Designing a minibinder against heme-degrading monooxygenase

Our target is a bacterial heme-degrading monooxygenase: MIVVTNRIPVAEGHEIDFEDRFRERVHLVDQHPGFIRNEVHRPRPMKMDRETGAWSPDPDKQGYYEVKTWWRSFDDFVAWTKSESFREAHRDRPPKEMFAGPNVLEVHEVFTSTDLDV

The starting minibinder is: SNGRTLAEDLLLVLERFQRQHPEHADAIQGFIDAIRAVVAAGRKDEEDRVRILRMKAYAYFWFQLPELAEALREVLRNH

The predicted pose of the binder on its target:
Amino acid sequence: MIVVTNRIPVAEGHEIDFEDRFRERVHLVDQHPGFIRNEVHRPRPMKMDRETGAWSPDPDKQGYYEVKTWWRSFDDFVAWTKSESFREAHRDRPPKEMFAGPNVLEVHEVFTSTDLDV
Amino acid sequence: SNGRTLAEDLLLVLERFQRQHPEHADAIQGFIDAIRAVVAAGRKDEEDRVRILRMKAYAYFWFQLPELAEALREVLRNH
């Protein structure tokens, strides 16, 4: 089982447009063989006061969305990247002004989980 | 197949776009160096590591240089 995480620095003021656009496209991946789950995480940058242990918002830290997709195998993910569904999901690019910088993609293997369905 | 590895085809694409787009040359060089390091290491999982680097480059250039992102996707026709 693998997790593909895309870190997407959505520009300030473009959050609603990004979220709407993503909702319209999620059906292009969720029926592909080996798909398990997709989650989109909103940025919520926090800092901890080292002396008190208190948490508060961090307005100085640039936040980014994370688009996480779980796959049964790496080969299933690769097959999706070759598919017409993938091409269709990526054909219509949003305005570059929606983003504060480049996307950063990471791939991780799930070695343990508390979820029985992994 | 065209007789080249995925890594060889990716390097050809990246080197071509680097010459055409000096404004992106440093970012493209980073991916060239990473692919070359994976090939030089000669690990049994080399192909998977190269496929991950292709997807990292695709994600990076999706807005930054769309023509390169499309060329990186087109490489998959033979791999």
């Amino acid at each position: 089982m693998i997790v593909v995480t895309n870190r997407i620095p959505v520009a300030e003021g473009h959050e609603i447009d990004f979220e709407d656009r993503f909702r319209e496209r999620v059906h292009l991946v969720d029926q592909h063989p080996g798909f398990i789950r997709n989650e989109v995480h909103r940025p919520r940058p926090m800092k901890m006061d080292r002396e008190t242990g208190a948490w508060s918002p961090d307005p100085d830290k640039q936040g980014y969305y994370e688009v996480k997709t779980w796959w049964r195998s790496f080969d299933d993910f690769v097959a999706w990247t070759k598919s017409e569904s993938f091409r269709e999901a990526h054909r219509d690019r949003p305005p570059k002004e929606m983003f504060a910088g480049p996307n950063v993609l990471e791939v991780h293997e799930v070695f343990t989980s508390t979820d029985l369905d992994v | 197949s065209n007789g080249r590895t995925l890594a060889e085809d990716l390097l050809l694409v990246l080197e071509r776009f680097q010459r055409q787009h000096p404004e992106h040359a440093d970012a493209i060089q980073g991916f060239i160096d990473a692919i070359r390091a994976v090939v030089a290491a000669g690990r049994k999982d080399e192909e998977d590591r190269v496929r991950i680097l292709r997807m990292k480059a695709y994600a990076y250039f999706w807005f930054q240089l769309p023509e390169l992102a499309e060329a990186l996707r087109e490489v998959l026709r033979n791999h």

Every structure and binding outcome here is predicted, and none is measured.

We begin with A59F and L76I, which give a large predicted loss. On binder helix 3, Ala59 rests against target Leu105, and phenylalanine there also reaches target Asn6 and Phe86. On helix 4, either residue at 76 meets target Lys82. Meanwhile, binder Met55 loses target Leu105, and binder Lys56 loses its salt bridge to target Glu106. The ring may crowd its neighbors, though we cannot separate the two mutations.

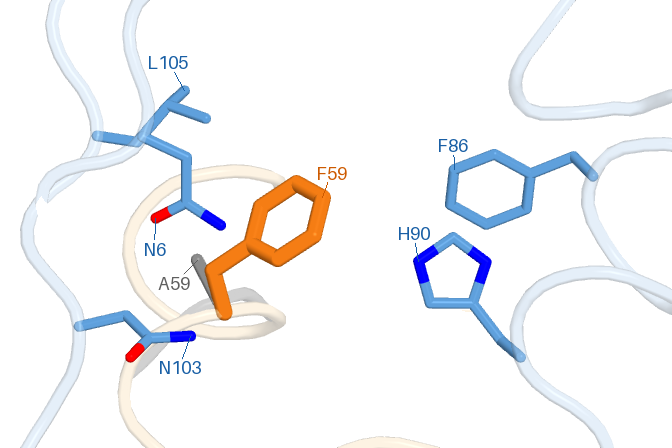
A59F near target Asn6, Phe86 and Leu105, with the old side chain gray, the new one orange and target residues blue. In every panel, a dashed line is a polar contact in that particular model; the discussion ignores those that don't recur across predictions.

M55Y with E70K is predicted to weaken binding greatly. Binder Met55 ordinarily nestles among target Phe77, Thr81, Phe86 and Leu105, while binder Glu70 grazes target Arg87 and Arg93. The variant cannot be placed reliably, so we can only infer that rigid tyrosine fits poorly or that lysine is repelled by the arginines.

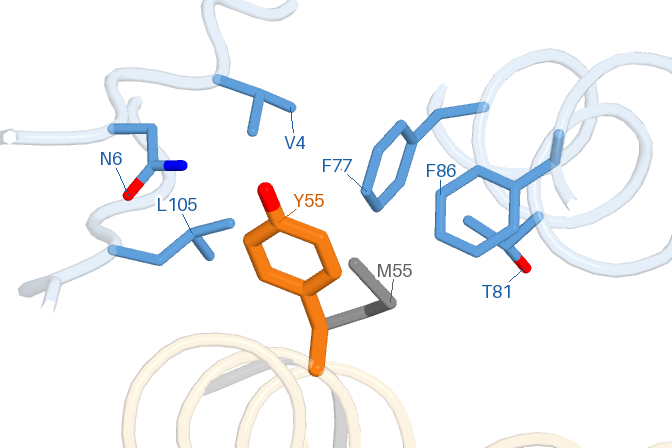
M55Y laid onto the earlier pose, among target Phe77, Thr81, Phe86 and Leu105.

Pairing R51P with F63R brings a large predicted loss. In the starting design, binder Arg51 lies against target Phe74 and Val78, and binder Phe63 against target Phe99. No dependable complex emerges for the variant. Proline may disrupt helix 3, and arginine may sit poorly beside the target's aromatic ring.

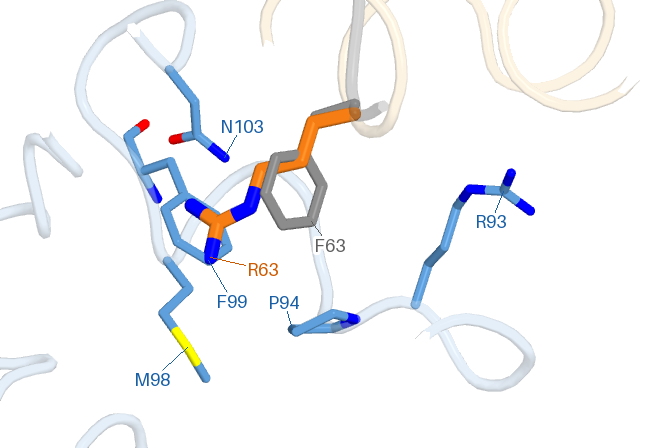
F63R laid onto the earlier pose, near target Arg93, Pro94 and Phe99.

Now take A59E alone: the predicted loss is large. The binding arrangement becomes uncertain, but the original alanine touches target Leu105, so a plausible cost is pushing a larger, charged side chain against a hydrophobic surface.

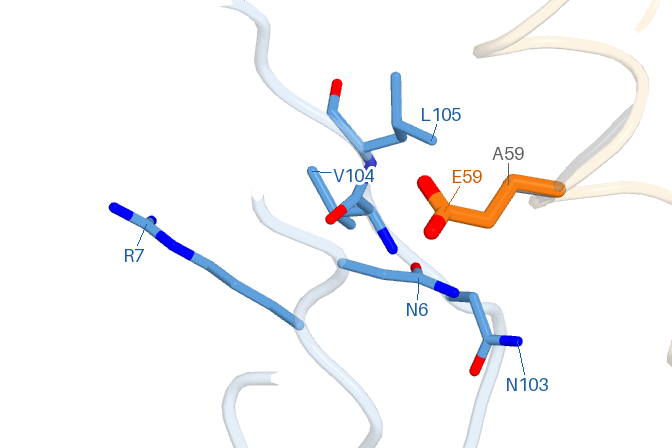
A59E laid onto the earlier pose, near target Asn6 and Leu105.

Together, I52A and F63L are predicted to weaken binding sharply. Binder Ile52 spans target Phe74 and Val107, and binder Phe63 meets target Phe99. Both replacements shrink a hydrophobic side chain and may leave gaps, although there is no trustworthy pose to check.

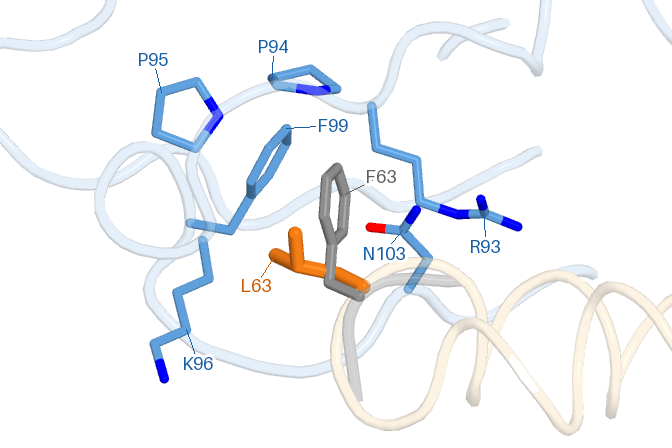
F63L laid onto the earlier pose, near target Pro94, Phe99 and Asn103.

F63N with R73F gives a predicted gain. Binder Asn63 keeps the contact with target Phe99 and adds hydrogen bonds to target Asn103 and the Gly101 backbone. On helix 4, Arg73 had put a positive charge beside target Arg87, whereas Phe73 fits against target Lys82, Phe86 and Arg87. Binder Trp62 also reaches target Phe99, and binder Arg77 forms a salt bridge with target Glu84, though binder Met55 leaves target Leu105. Hydrogen bonding, packing and relief of repulsion could all contribute. Both mutations carry forward into the incumbent, our best design so far.

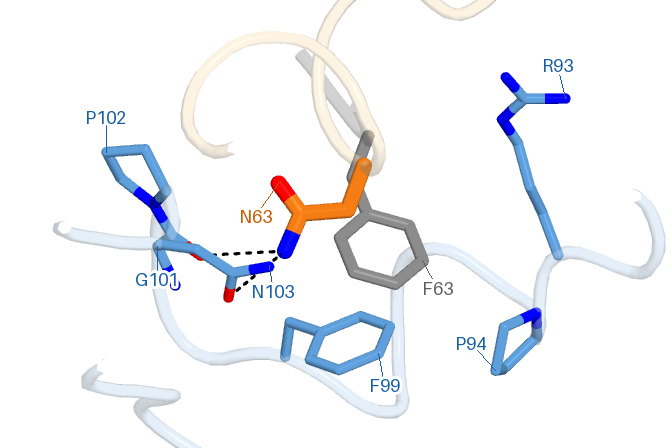
F63N beside target Phe99, Gly101 and Asn103.

Adding Q64F and E70L produces a large predicted loss. Binder position 64 trades target Pro102 for Lys96, Phe99 and Gly101. The incumbent's Glu70 has a salt bridge to target Arg87, which leucine cannot make, and the new residue only brushes target Arg93. Binder Trp62 also loses its hydrogen bond to the target His90 backbone, and binder Arg77 its salt bridge. The new packing apparently cannot repay these polar losses.

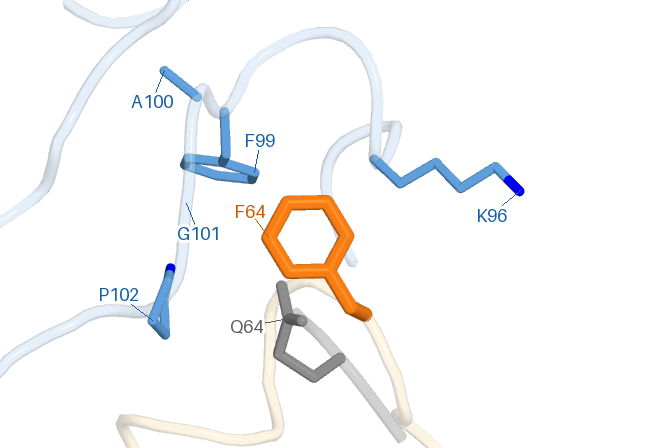
Q64F beside target Lys96, Phe99, Gly101 and Pro102.

With Y60F and N63H, predicted binding is about unchanged, and the incumbent stays. Binder position 60 still meets target Pro102 without its hydroxyl. Binder His63 preserves asparagine's contact with target Phe99 and its hydrogen bonds to target Gly101 and Asn103, and also touches that proline. Contacts elsewhere come and go, but keeping these interactions may explain the tolerance.

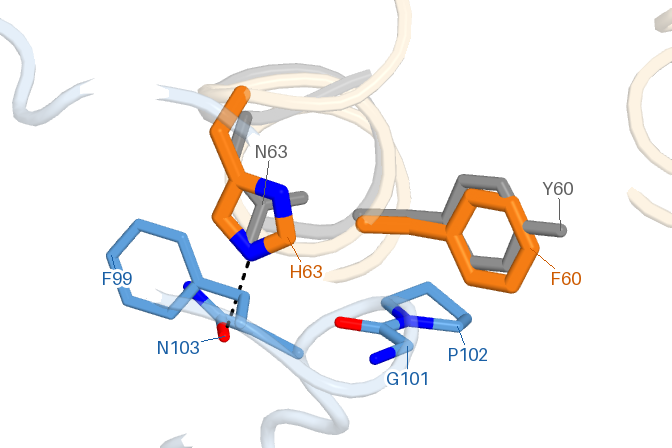
N63H and Y60F beside target Phe99, Gly101, Pro102 and Asn103.

Y58T is predicted to weaken binding. Tyr58, on binder helix 3, lies against target Phe86 and His90, while the shorter threonine finds no lasting contact. One turn along, binder Trp62 loses both its packing and its hydrogen bond with target His90. The tyrosine ring thus seems to support its neighbor as well as making its own contacts.

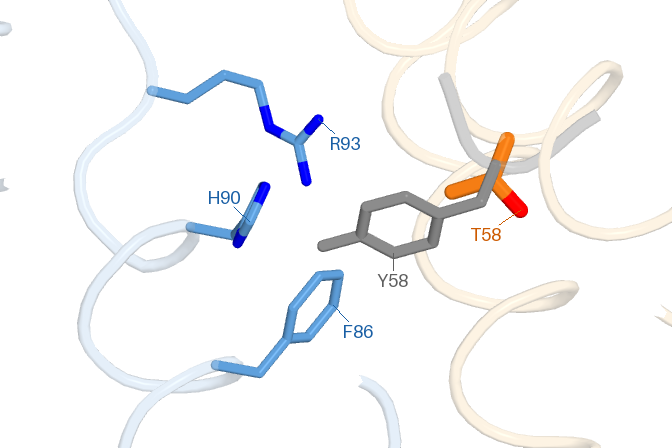
Y58T near target Phe86, His90 and Arg93.

For P66Q, we see a large predicted loss. On binder helix 4, proline and glutamine both touch target Arg93, so the local contact does not explain it. Elsewhere, the binder loses the Trp62 backbone hydrogen bond to that arginine, its Glu70 salt bridge, and its Phe73 contact with target Lys82. Proline's rigidity may help position the two helices.

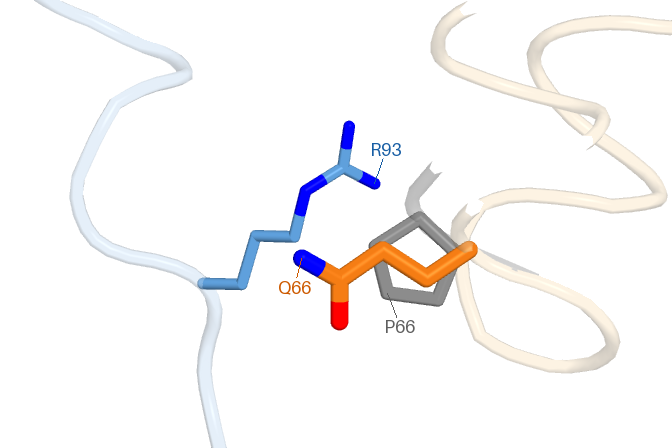
P66Q beside target Arg93.

The mutation Y58R is predicted to weaken binding severely. It removes the ring that meets target Phe86 and His90, and the variant has no reliable placement. As with threonine, lost aromatic packing is a likely cost, perhaps compounded by a positive charge near target Arg93.

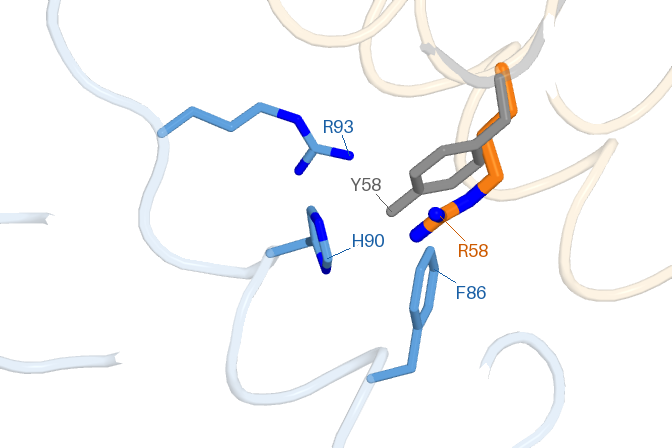
Y58R laid onto the earlier pose, near target Phe86, His90 and Arg93.

L76G yields a predicted gain. On binder helix 4, leucine presses against target Lys82, while glycine hardly reaches it. The other change, binder Arg51 approaching that same positive lysine, is no obvious benefit. Less bulk may ease the fit, but the contacts do not establish why. This variant becomes the incumbent, retaining F63N and R73F.

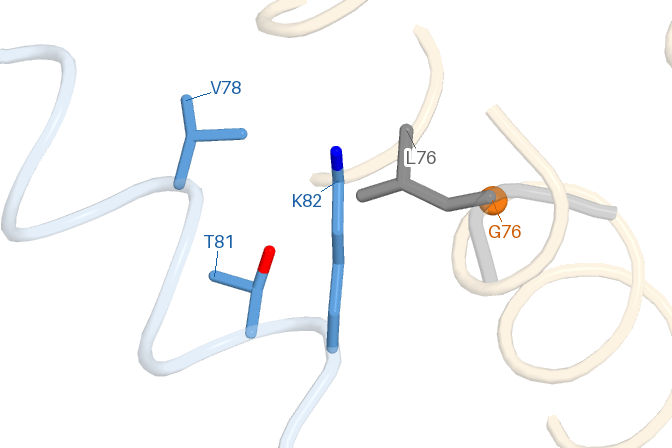
L76G near target Val78, Thr81 and Lys82.

R51A leaves predicted binding essentially level. Alanine still touches target Phe74, giving up target Val78 but also the like-charge approach to target Lys82, whose backbone gains a hydrogen bond from binder Arg77. These effects may cancel, and the incumbent keeps Arg51.

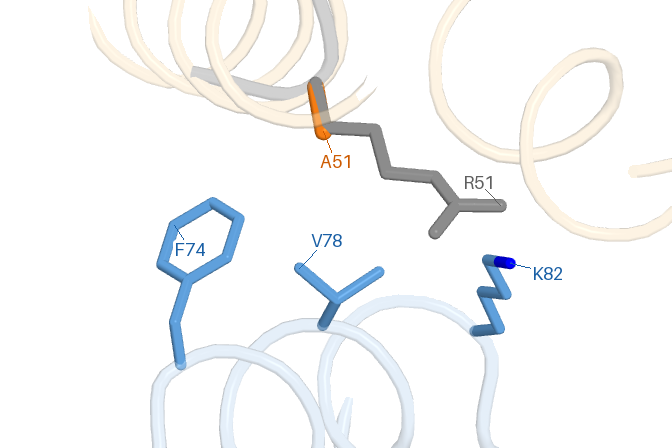
R51A near target Phe74, Val78 and Lys82.

From G76K comes a predicted loss. Unlike glycine, the new lysine rests on target Lys82 and hydrogen bonds to its backbone, but binder Arg54 loses a hydrogen bond to the target Thr81 backbone. Since leucine also fares worse than glycine, bulk here seems unhelpful even when it adds contacts.

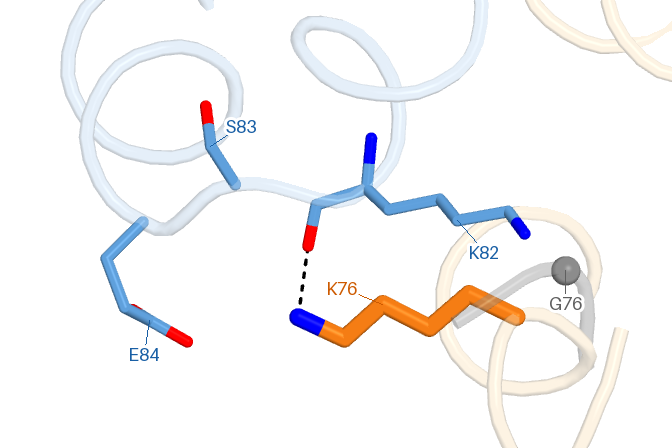
G76K beside target Lys82, Ser83 and Glu84.

Combining E70R and F73N is predicted to weaken binding greatly. Both original binder residues engage target Arg87, glutamate through a salt bridge and phenylalanine through packing that extends to target Lys82 and Phe86. The new contacts are uncertain, but reversing the charge and removing the ring could each loosen helix 4's hold.

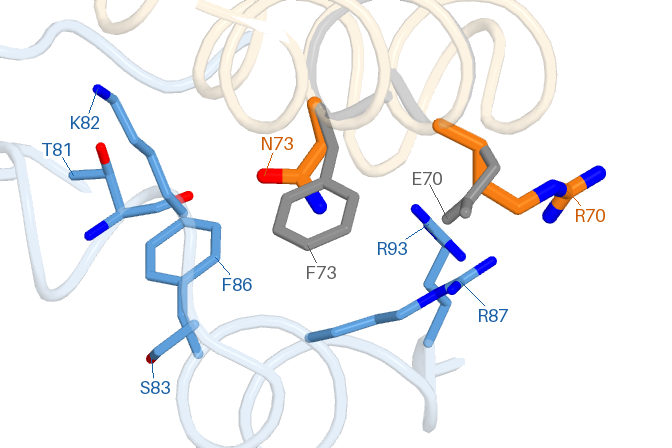
F73N and E70R laid onto the earlier pose, near target Lys82, Phe86 and Arg87.

The variant with D48E and F73T shows a predicted loss. Binder Glu48 still touches target Phe74 and avoids aspartate's close approach to target Asp75. Binder Thr73, however, keeps none of the ring's steady contacts, and binder Arg54, Tyr58 and Glu74 each lose an interaction. The missing ring is the likelier cause, though it is not tested alone.

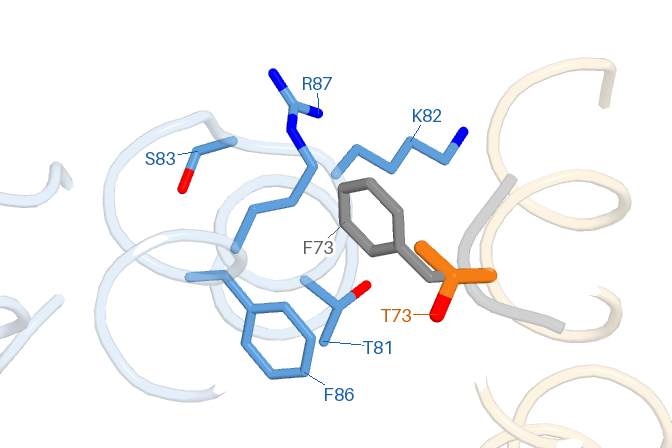
F73T near target Lys82, Phe86 and Arg87.

Y60F paired with Q64R gives a large predicted loss. Binder Tyr60 and Gln64 both meet target Pro102, and the glutamine's backbone hydrogen bonds to target Lys96. No convincing pose remains. Because Y60F is tolerated alongside N63H, suspicion falls on the arginine, possibly repelled by that lysine.

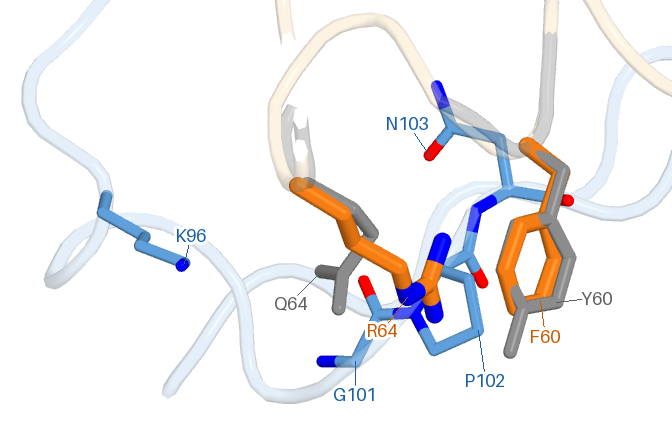
Q64R and Y60F laid onto the earlier pose, near target Lys96 and Pro102.

D48P with I52L makes little predicted difference, so the incumbent stands. Binder Pro48 keeps the contact with target Phe74 and removes the charge near target Asp75. Binder Leu52 holds target Val107 but leaves target Phe74. These changes may offset one another, along with some reshuffling of binder contacts around target Thr81 and Lys82.

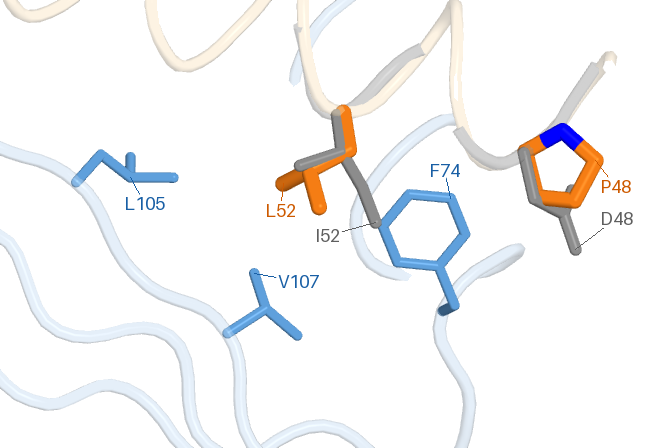
I52L and D48P near target Phe74, Leu105 and Val107.

The best design overall carries F63N, R73F and L76G, for a large predicted gain over the start: SNGRTLAEDLLLVLERFQRQHPEHADAIQGFIDAIRAVVAAGRKDEEDRVRILRMKAYAYFWNQLPELAEALFEVGRNH

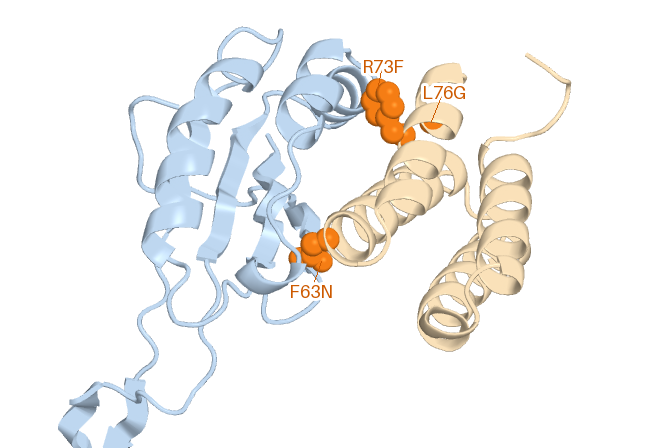
The final complex, with the target pale blue, the binder pale orange and side chains that differ from the start as orange spheres.

So what does this target want? The predictions favor a binder whose helix 3 lays hydrophobic side chains across target Phe74, Phe77, Phe86, Leu105 and Val107. That suggests a branched aliphatic residue at binder position 52, methionine at 55, a small alanine at 59 and an aromatic ring at 58, with single mutations supporting the last two. Binder Trp62, never varied, reaches from target His90 to Phe99. Beside it, the favored residue at 63 is asparagine or histidine, able to hydrogen bond to the target loop at Gly101 and Asn103.

On binder helix 4, the predictions favor proline at 66, glutamate at 70 facing target Arg87, phenylalanine at 73 and glycine at 76. Binder positions 48, 51 and 60 appear more forgiving. The predictions discourage bulk or charge at 59, long side chains at 76, removing the rings at 58 or 73, replacing glutamine at 64 with phenylalanine or arginine, and adding positive charge near target Arg87, Arg93 or Lys96. Where these preferences rest on paired mutations, they remain tentative.